# Editing a nanobody against SdhE

The target was the FAD assembly factor SdhE from Pseudomonadota.

Target sequence: MDERAVERLKWRSRRGLLELDIVFERYWKLNGGEMAAAEAKVLEALLLLPDNDLLDLVMGRARAKDAASAALVEKLKAV

Starting nanobody, numbered sequentially along the chain: QVQLQESGGGLVQAGGSLRLSCAASGNIFILGGMGWYRQAPGKEREFVAAIDYRGRLYYADSVKGRFTISRDNAKNTVYLQMNSLKPEDTAVYYCASEKEEYWGQGTQVTVSS

Modelled complex:
């Protein structure tokens, strides 16, 4: 995806929950302006989740439903 | 329930300027940030610019330096100032909430060469 798609995802990751916003701020610092299209698709799906559900995944209080989401959630937990 | 209403579109010559507005009404507290998208005929809708709940700004590379997004919280309105317009900017412009649950009806921007 181009830089335009990445900017949209950065915006959509700003959820207004402090812990979640900190995690995504760190994620974007590490993963920068270019990302694989497959990872972008998984992130877009995670961002469709309600804020508290996404927070629960990232804090380790819940498990992702599929392998691709689980891999990205582990990456988010590690930032 | 939230309603979003765009305004300010029109016909302008290349090099000109337009200012779009997106007014929000209803239960605005469920909105996060607000963003602008555009869709030209036969093309996919694309991200243009956004402002998040704390006022951080996001721009597509193709509009950086030419477009400025801003917000007036007292009026619950987000603005897109579009300068140095090009024919490539011709599209229907939509505003949308951060989770893309609420969309305006769109406003046409036409830039003639």
């Amino acid at each position: 995806m181009d830089e335009r798609a990445v900017e949209r995802l950065k915006w959509r990751s700003r959820r207004g929950l402090l812990e979640l916003d900190i995690v995504f701020e760190r994620y974007w610092k590490l993963n920068g302006g270019e990302m694989a299209a497959a990872e972008a698709k998984v992130l877009e799906a995670l961002l469709l989740l309600p804020d508290n559900d996404l927070l629960d995944l990232v804090m380790g209080r819940a498990r992702a439903k599929d392998a691709a989401s689980a891999a990205l959630v582990e990456k988010l937990k590690a930032v | 329930q939230v309603q979003l209403q765009e305004s300010g579109g029109g016909l302008v010559q290349a090099g000109g300027s337009l200012r779009l507005s997106c007014a929000a009404s209803g239960n605005i507290f469920i909105l996060g940030g607000m963003g602008w998208y555009r869709q030209a005929p036969g093309k996919e809708r694309e991200f243009v610019a956004a402002i998040d709940y704390r006022g951080r700004l996001y721009y597509a590379d193709s509009v950086k330096g030419r477009f400025t997004i801003s917000r007036d919280n007292a009026k619950n309105t987000v603005y897109l100032q579009m300068n140095s317009l090009k024919p490539e900017d011709t599209a229907v412009y939509y505003c949308a909430s951060e989770k893309e649950e609420y969309w305006g009806q769109g406003t046409q921007v036409t830039v003639s060469s």

All structures and changes in binding described here were computed, not measured.

## Trial 1: Y59R

The binder's Y59, in CDR2, only grazed target E7. With Y59R in place, SdhE was predicted to be engaged better than by the starting design, and this variant became the incumbent. R59 hydrogen-bonded to E7 through its backbone, and neighbouring Y58 settled against target E7 and R14, although E98 lost contact in CDR3. Arginine probably helped indirectly, by reseating CDR2.

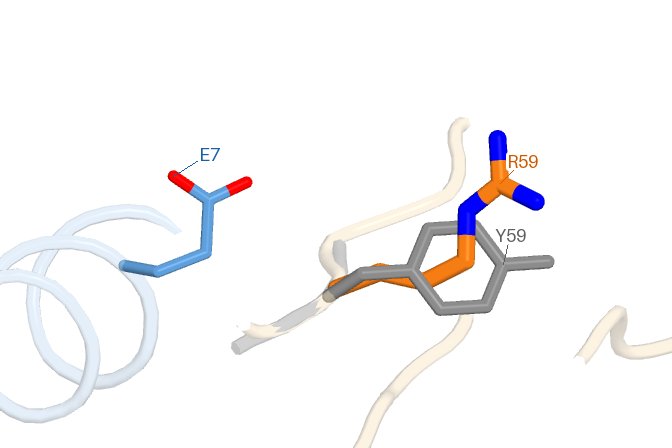
Y59R beside target E7, with the old side chain gray, the new one orange and target residues blue. Each close-up shows one of several predicted models, with close polar atoms joined by dashes; the description keeps to bonds found in a majority of the models.

## Trial 2: G32N

G32, in CDR1, had no lasting contact with SdhE. The G32N variant was predicted to lower affinity and was dropped. Asparagine found no partner either, and the backbone hydrogen bond from binder I51 to target W11 disappeared. Losing glycine's flexibility may have strained the loop.

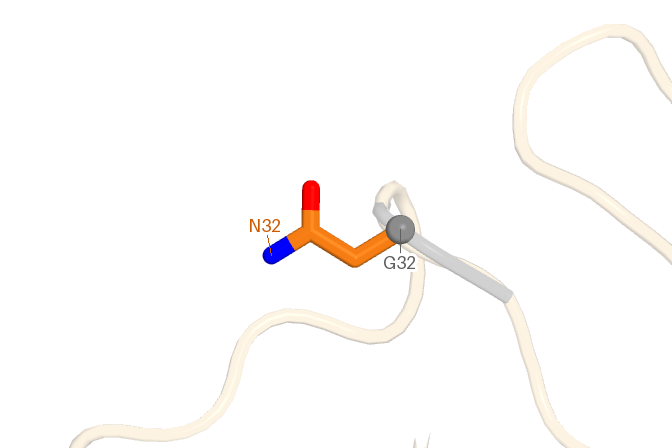
G32N, with no target residue near enough to draw.

## Trial 3: R54F

R54, in CDR2, brushed target R14. The binder with R54F underperformed the incumbent in the prediction. The ring lay against R14, but binder Y53 lost its hydrogen bond to target D21, and I51 its bond to W11. The added packing apparently did not repay those losses.

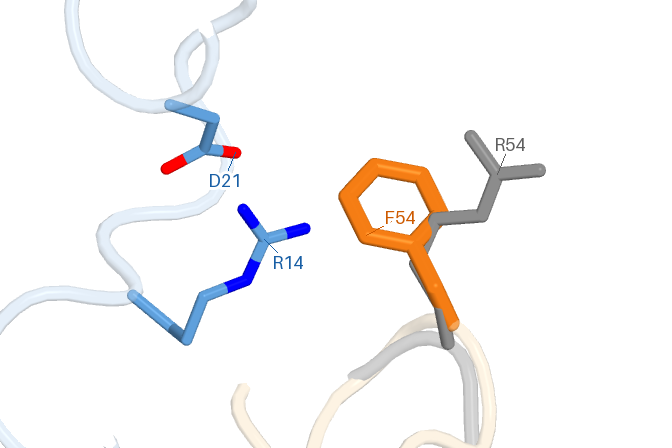
R54F with target R14 and D21.

## Trial 4: D52Y

The binder's D52, in CDR2, leaned on target R14 and formed a salt bridge with it. With D52Y in place, modelled binding was far worse than the incumbent's. No reliable pose emerged. Tyrosine likely both removed a needed countercharge and crowded the site.

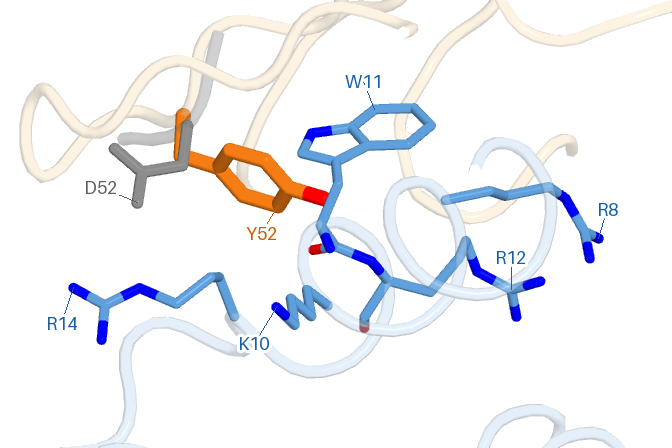
D52Y laid onto the earlier pose, near target W11 and R14.

## Trial 5: G35L, S97L and K99Y

G35 in CDR1 and S97 in CDR3 skimmed target W11, while K99 formed a salt bridge with target D51 close to R15. The variant was predicted to lower affinity sharply. It could not be placed with confidence. Crowding around W11 and loss of the salt bridge were both plausible, but inseparable here.

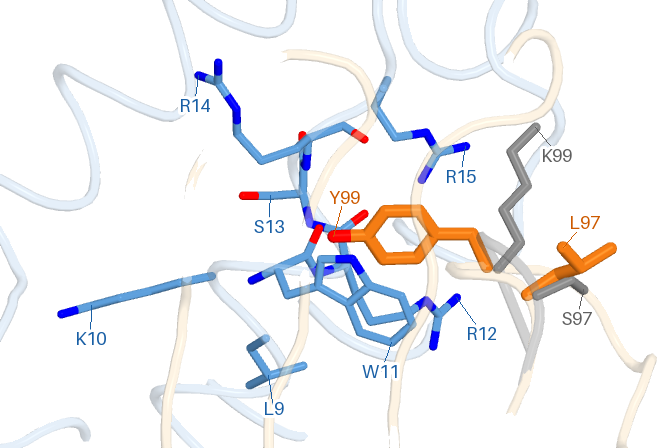
K99Y and S97L laid onto the earlier pose, near target W11, R12 and R15.

## Trial 6: E98P

In the incumbent, CDR3's E98 made only glancing contact with target W11, R14 and R15. The binder with E98P was predicted to outbind the incumbent and replaced it. Proline rested against W11, and K99 closed on R15. Binder Y37 traded its packing on R8 and W11, and its hydrogen bond to R8, for a hydrogen bond to W11. A compact, uncharged residue seemed to suit the indole better.

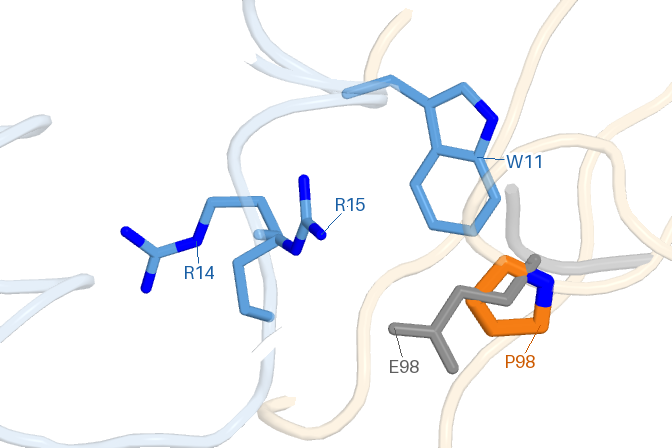
E98P with target W11, R14 and R15.

## Trial 7: R54S, R59Y and K99R

The binder's R54 sat near the like charge of target R14, R59 held E7 through its backbone, and K99 lay along R15 while pairing with D51. With these edits, SdhE was predicted to be engaged far worse than by the incumbent. R99 kept the salt bridge and S54 grazed R14, but Y59 lacked the E7 bond and Y58 let go of R14. Undoing the earlier gain at 59 was a likely contributor.

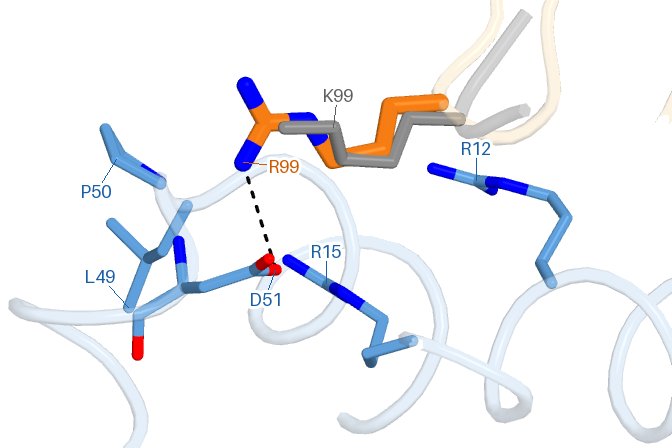
K99R with target R12, R15 and D51.

## Trial 8: G35I, Y53F and R56L

G35 lay at the edge of target W11. In CDR2, Y53 covered target G16 and hydrogen-bonded to D21, and R56 paired with E25. The computed effect was a large loss of affinity, with no trustworthy pose. The edits removed polar groups facing target acids and added bulk near W11, and any of them could have been responsible.

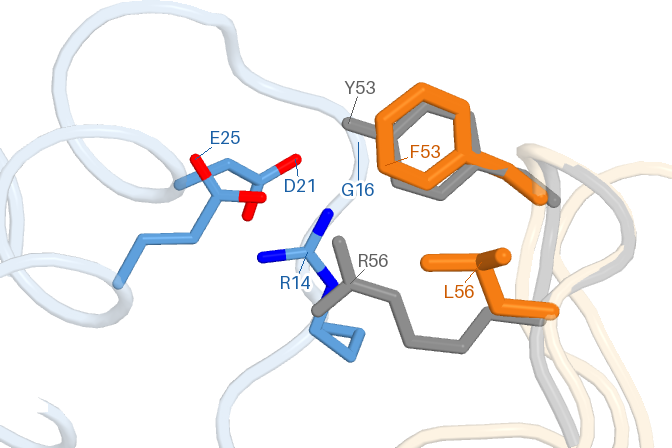
Y53F and R56L laid onto the earlier pose, near target R14, D21 and E25.

## Trial 9: A50Y, K99D and E100D

The binder's A50 sat against target W11, K99 paired with D51, and E100 formed salt bridges with R8 and R12. This variant fell far short of the incumbent in the prediction. Its placement was uncertain. Tyrosine may have crowded W11, D99 would have faced another acid, and the shorter D100 may not have reached the arginines.

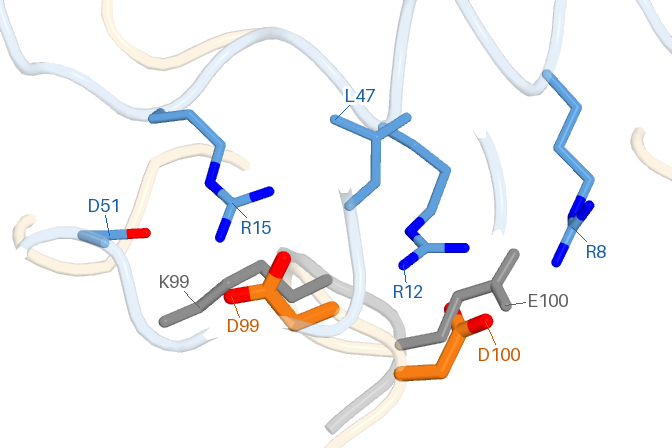
K99D and E100D laid onto the earlier pose, near target R8, R12 and D51.

## Trial 10: L57M

L57, in CDR2, lightly touched target E7. With L57M in place, predicted engagement was worse than the incumbent's. Methionine made no steady contact, and R59 lost its backbone bond to E7, suggesting that leucine helped position this strand.

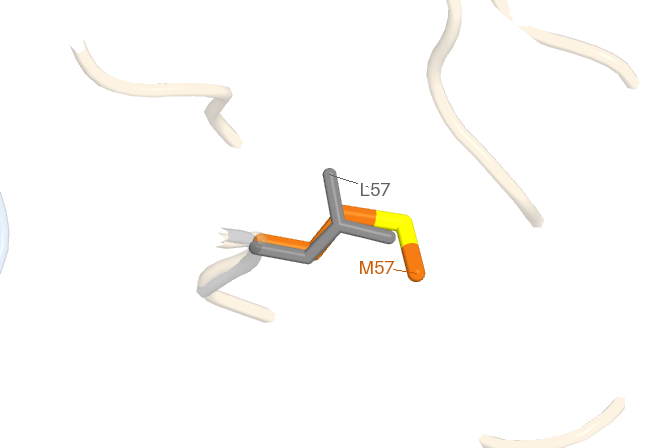
L57M, with no target residue near enough to draw.

## Trial 11: R54K, L57Y and R59P

The binder's R54 was near target R14, L57 brushed E7, and R59 hydrogen-bonded to E7. The variant was predicted to be strongly affinity-lowering. K54 kept the like-charge pairing, Y57 found no partner, and both P59 and Y58 loosened from E7. Proline has no backbone NH to donate, which might explain the lost bond, though its effect was not isolated.

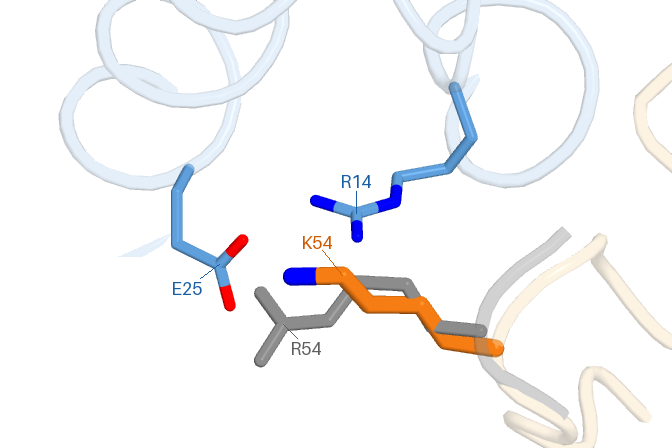
R54K with target R14 and E25.

## Trial 12: M34I

M34, in CDR1, had marginal contact with target W11. The binder with M34I was predicted to underperform the incumbent. Isoleucine was equally peripheral, and P98 even gained a backbone hydrogen bond to target R12, so the contacts did not explain the loss.

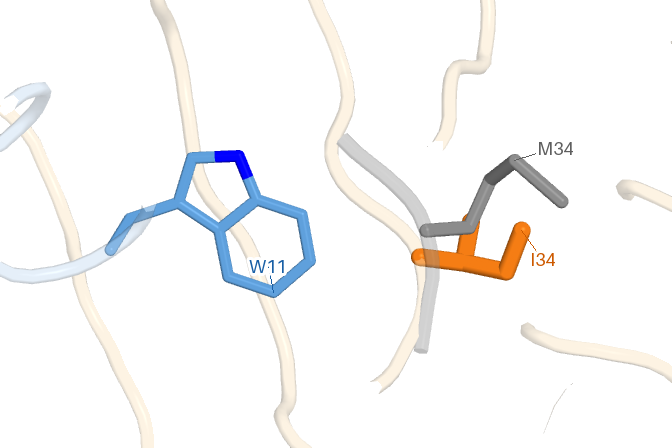
M34I beside target W11.

## Trial 13: Y53H

The binder's Y53 lay against target G16 and D21 and hydrogen-bonded to the latter. With Y53H in place, SdhE was predicted to be engaged about as well as by the incumbent, which stayed. Histidine kept the D21 bond and rested on R14 and G16. A ring able to donate a hydrogen bond appeared sufficient.

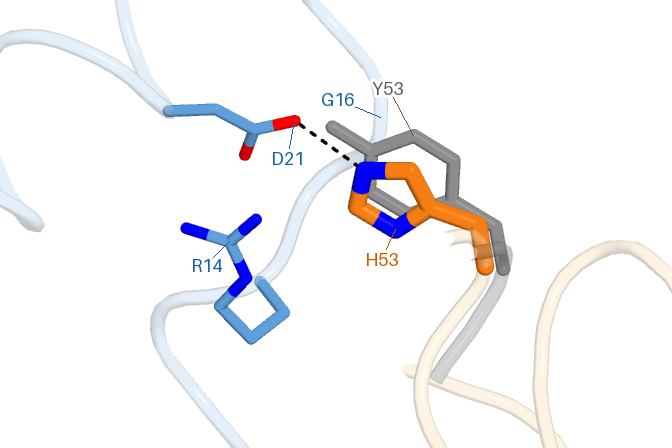
Y53H with target R14, G16 and D21.

## Trial 14: F29S, G32N and P98N

F29 and G32, in CDR1, had no steady partners, while P98 rested on target W11. The variant was predicted to enhance affinity and became the incumbent. S29 stayed clear of SdhE, but N32 now hydrogen-bonded to target D51 and the backbone of R15. N98 nestled against W11 and R12, bonding to W11's backbone and, through its own backbone, to R12. Since G32N alone had fared worse, its new contacts probably depended on the changed surroundings; no single edit could be credited.

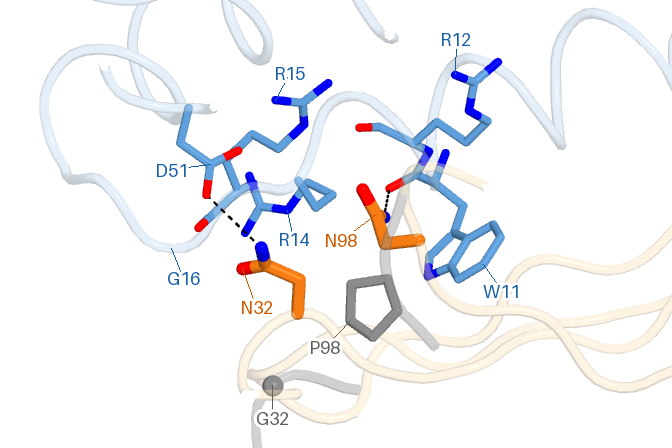
P98N and G32N with target W11, R12, R15 and D51.

## Trial 15: R59Y

The binder's R59 still made its backbone hydrogen bond to target E7. The binder with R59Y was predicted to fall far below the incumbent. That bond vanished, as did Y58's packing against E7 and framework F47's backbone bond to target R4. This lone reversal supported the idea that arginine helped seat the surrounding strands.

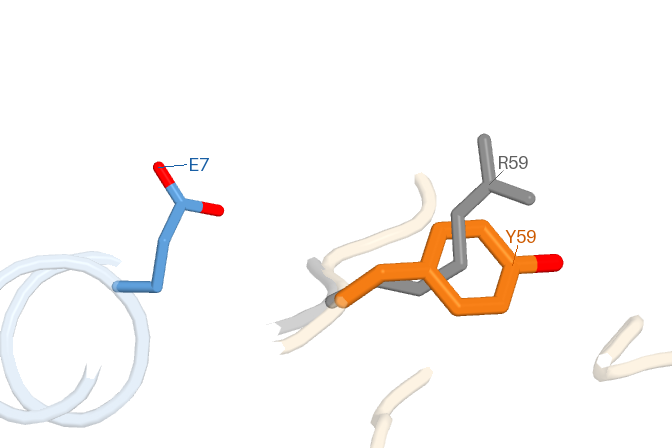
R59Y beside target E7.

## Trial 16: R54Y

The binder's R54 remained close to the positive charge of target R14. With R54Y in place, modelled engagement was about equal to the incumbent's, and the edit was not kept. Y54 lay against R14 and took over the D21 hydrogen bond from Y53. That replacement, impossible for phenylalanine, may explain why this ring was tolerated.

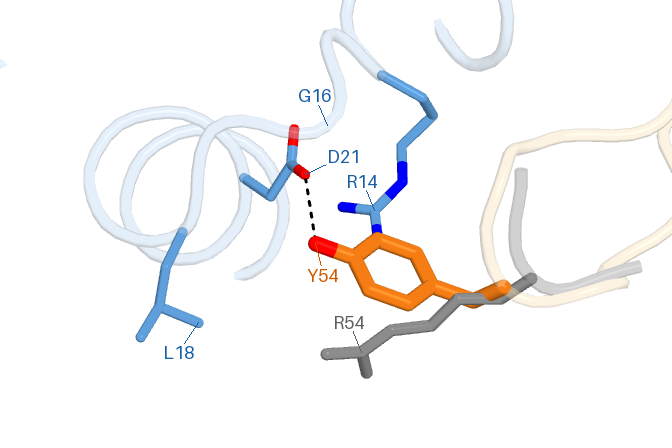
R54Y with target R14, G16 and D21.

## Trial 17: A96I

A96, in CDR3, just reached target W11. A96I was predicted to lower affinity and was dropped. Isoleucine pressed against W11, but binder Y37 and N98 lost their packing there, and N98 its bond to W11's backbone. The larger side chain seemingly displaced more useful contacts.

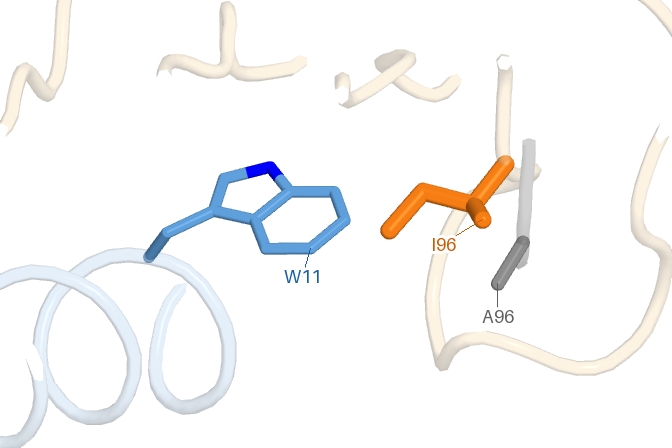
A96I beside target W11.

## The final design

The best design came from trial 14 and carried F29S, G32N, Y59R and E98N relative to the start. It was predicted to bind far better than the starting nanobody, with a confidently modelled interface.

Final sequence: QVQLQESGGGLVQAGGSLRLSCAASGNISILNGMGWYRQAPGKEREFVAAIDYRGRLYRADSVKGRFTISRDNAKNTVYLQMNSLKPEDTAVYYCASNKEEYWGQGTQVTVSS

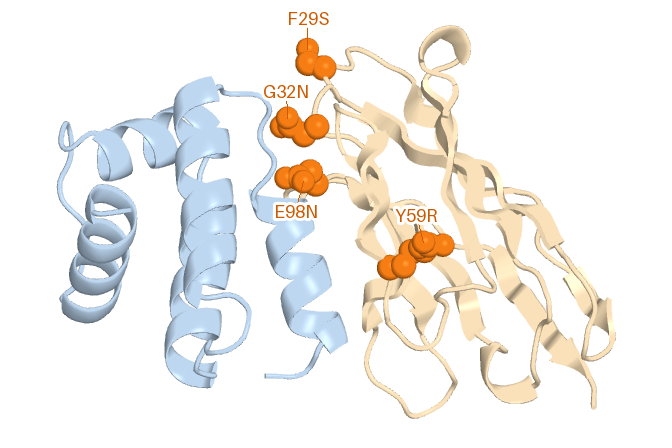
The final complex, with SdhE pale blue, the binder pale orange and side chains changed from the start as orange spheres.

## What SdhE wants from a binder

The predictions favored a close fit around target W11, supplied by binder Y37, F47, A50, Y58 and N98. Small residues at 35, 50, 96 and 97 seemed safest, although extra bulk was tested alone only at 96. Position 98 did well with a compact, uncharged side chain.

Around that core, the favored designs matched the target's charges: binder E46 with R4, D52 with R14, E100 with R8, R56 with E25 and K99 with D51. Of these, only D52 was edited alone. They also kept a hydrogen-bonding ring at 53 or 54 for target D21, and L57 and R59 to support the backbone bond to E7. N32 reached target R15 and D51 only alongside S29 and N98.

The predictions argued against tyrosine at 52 or 59, phenylalanine at 54, isoleucine at 34, and any added packing that costs existing hydrogen bonds.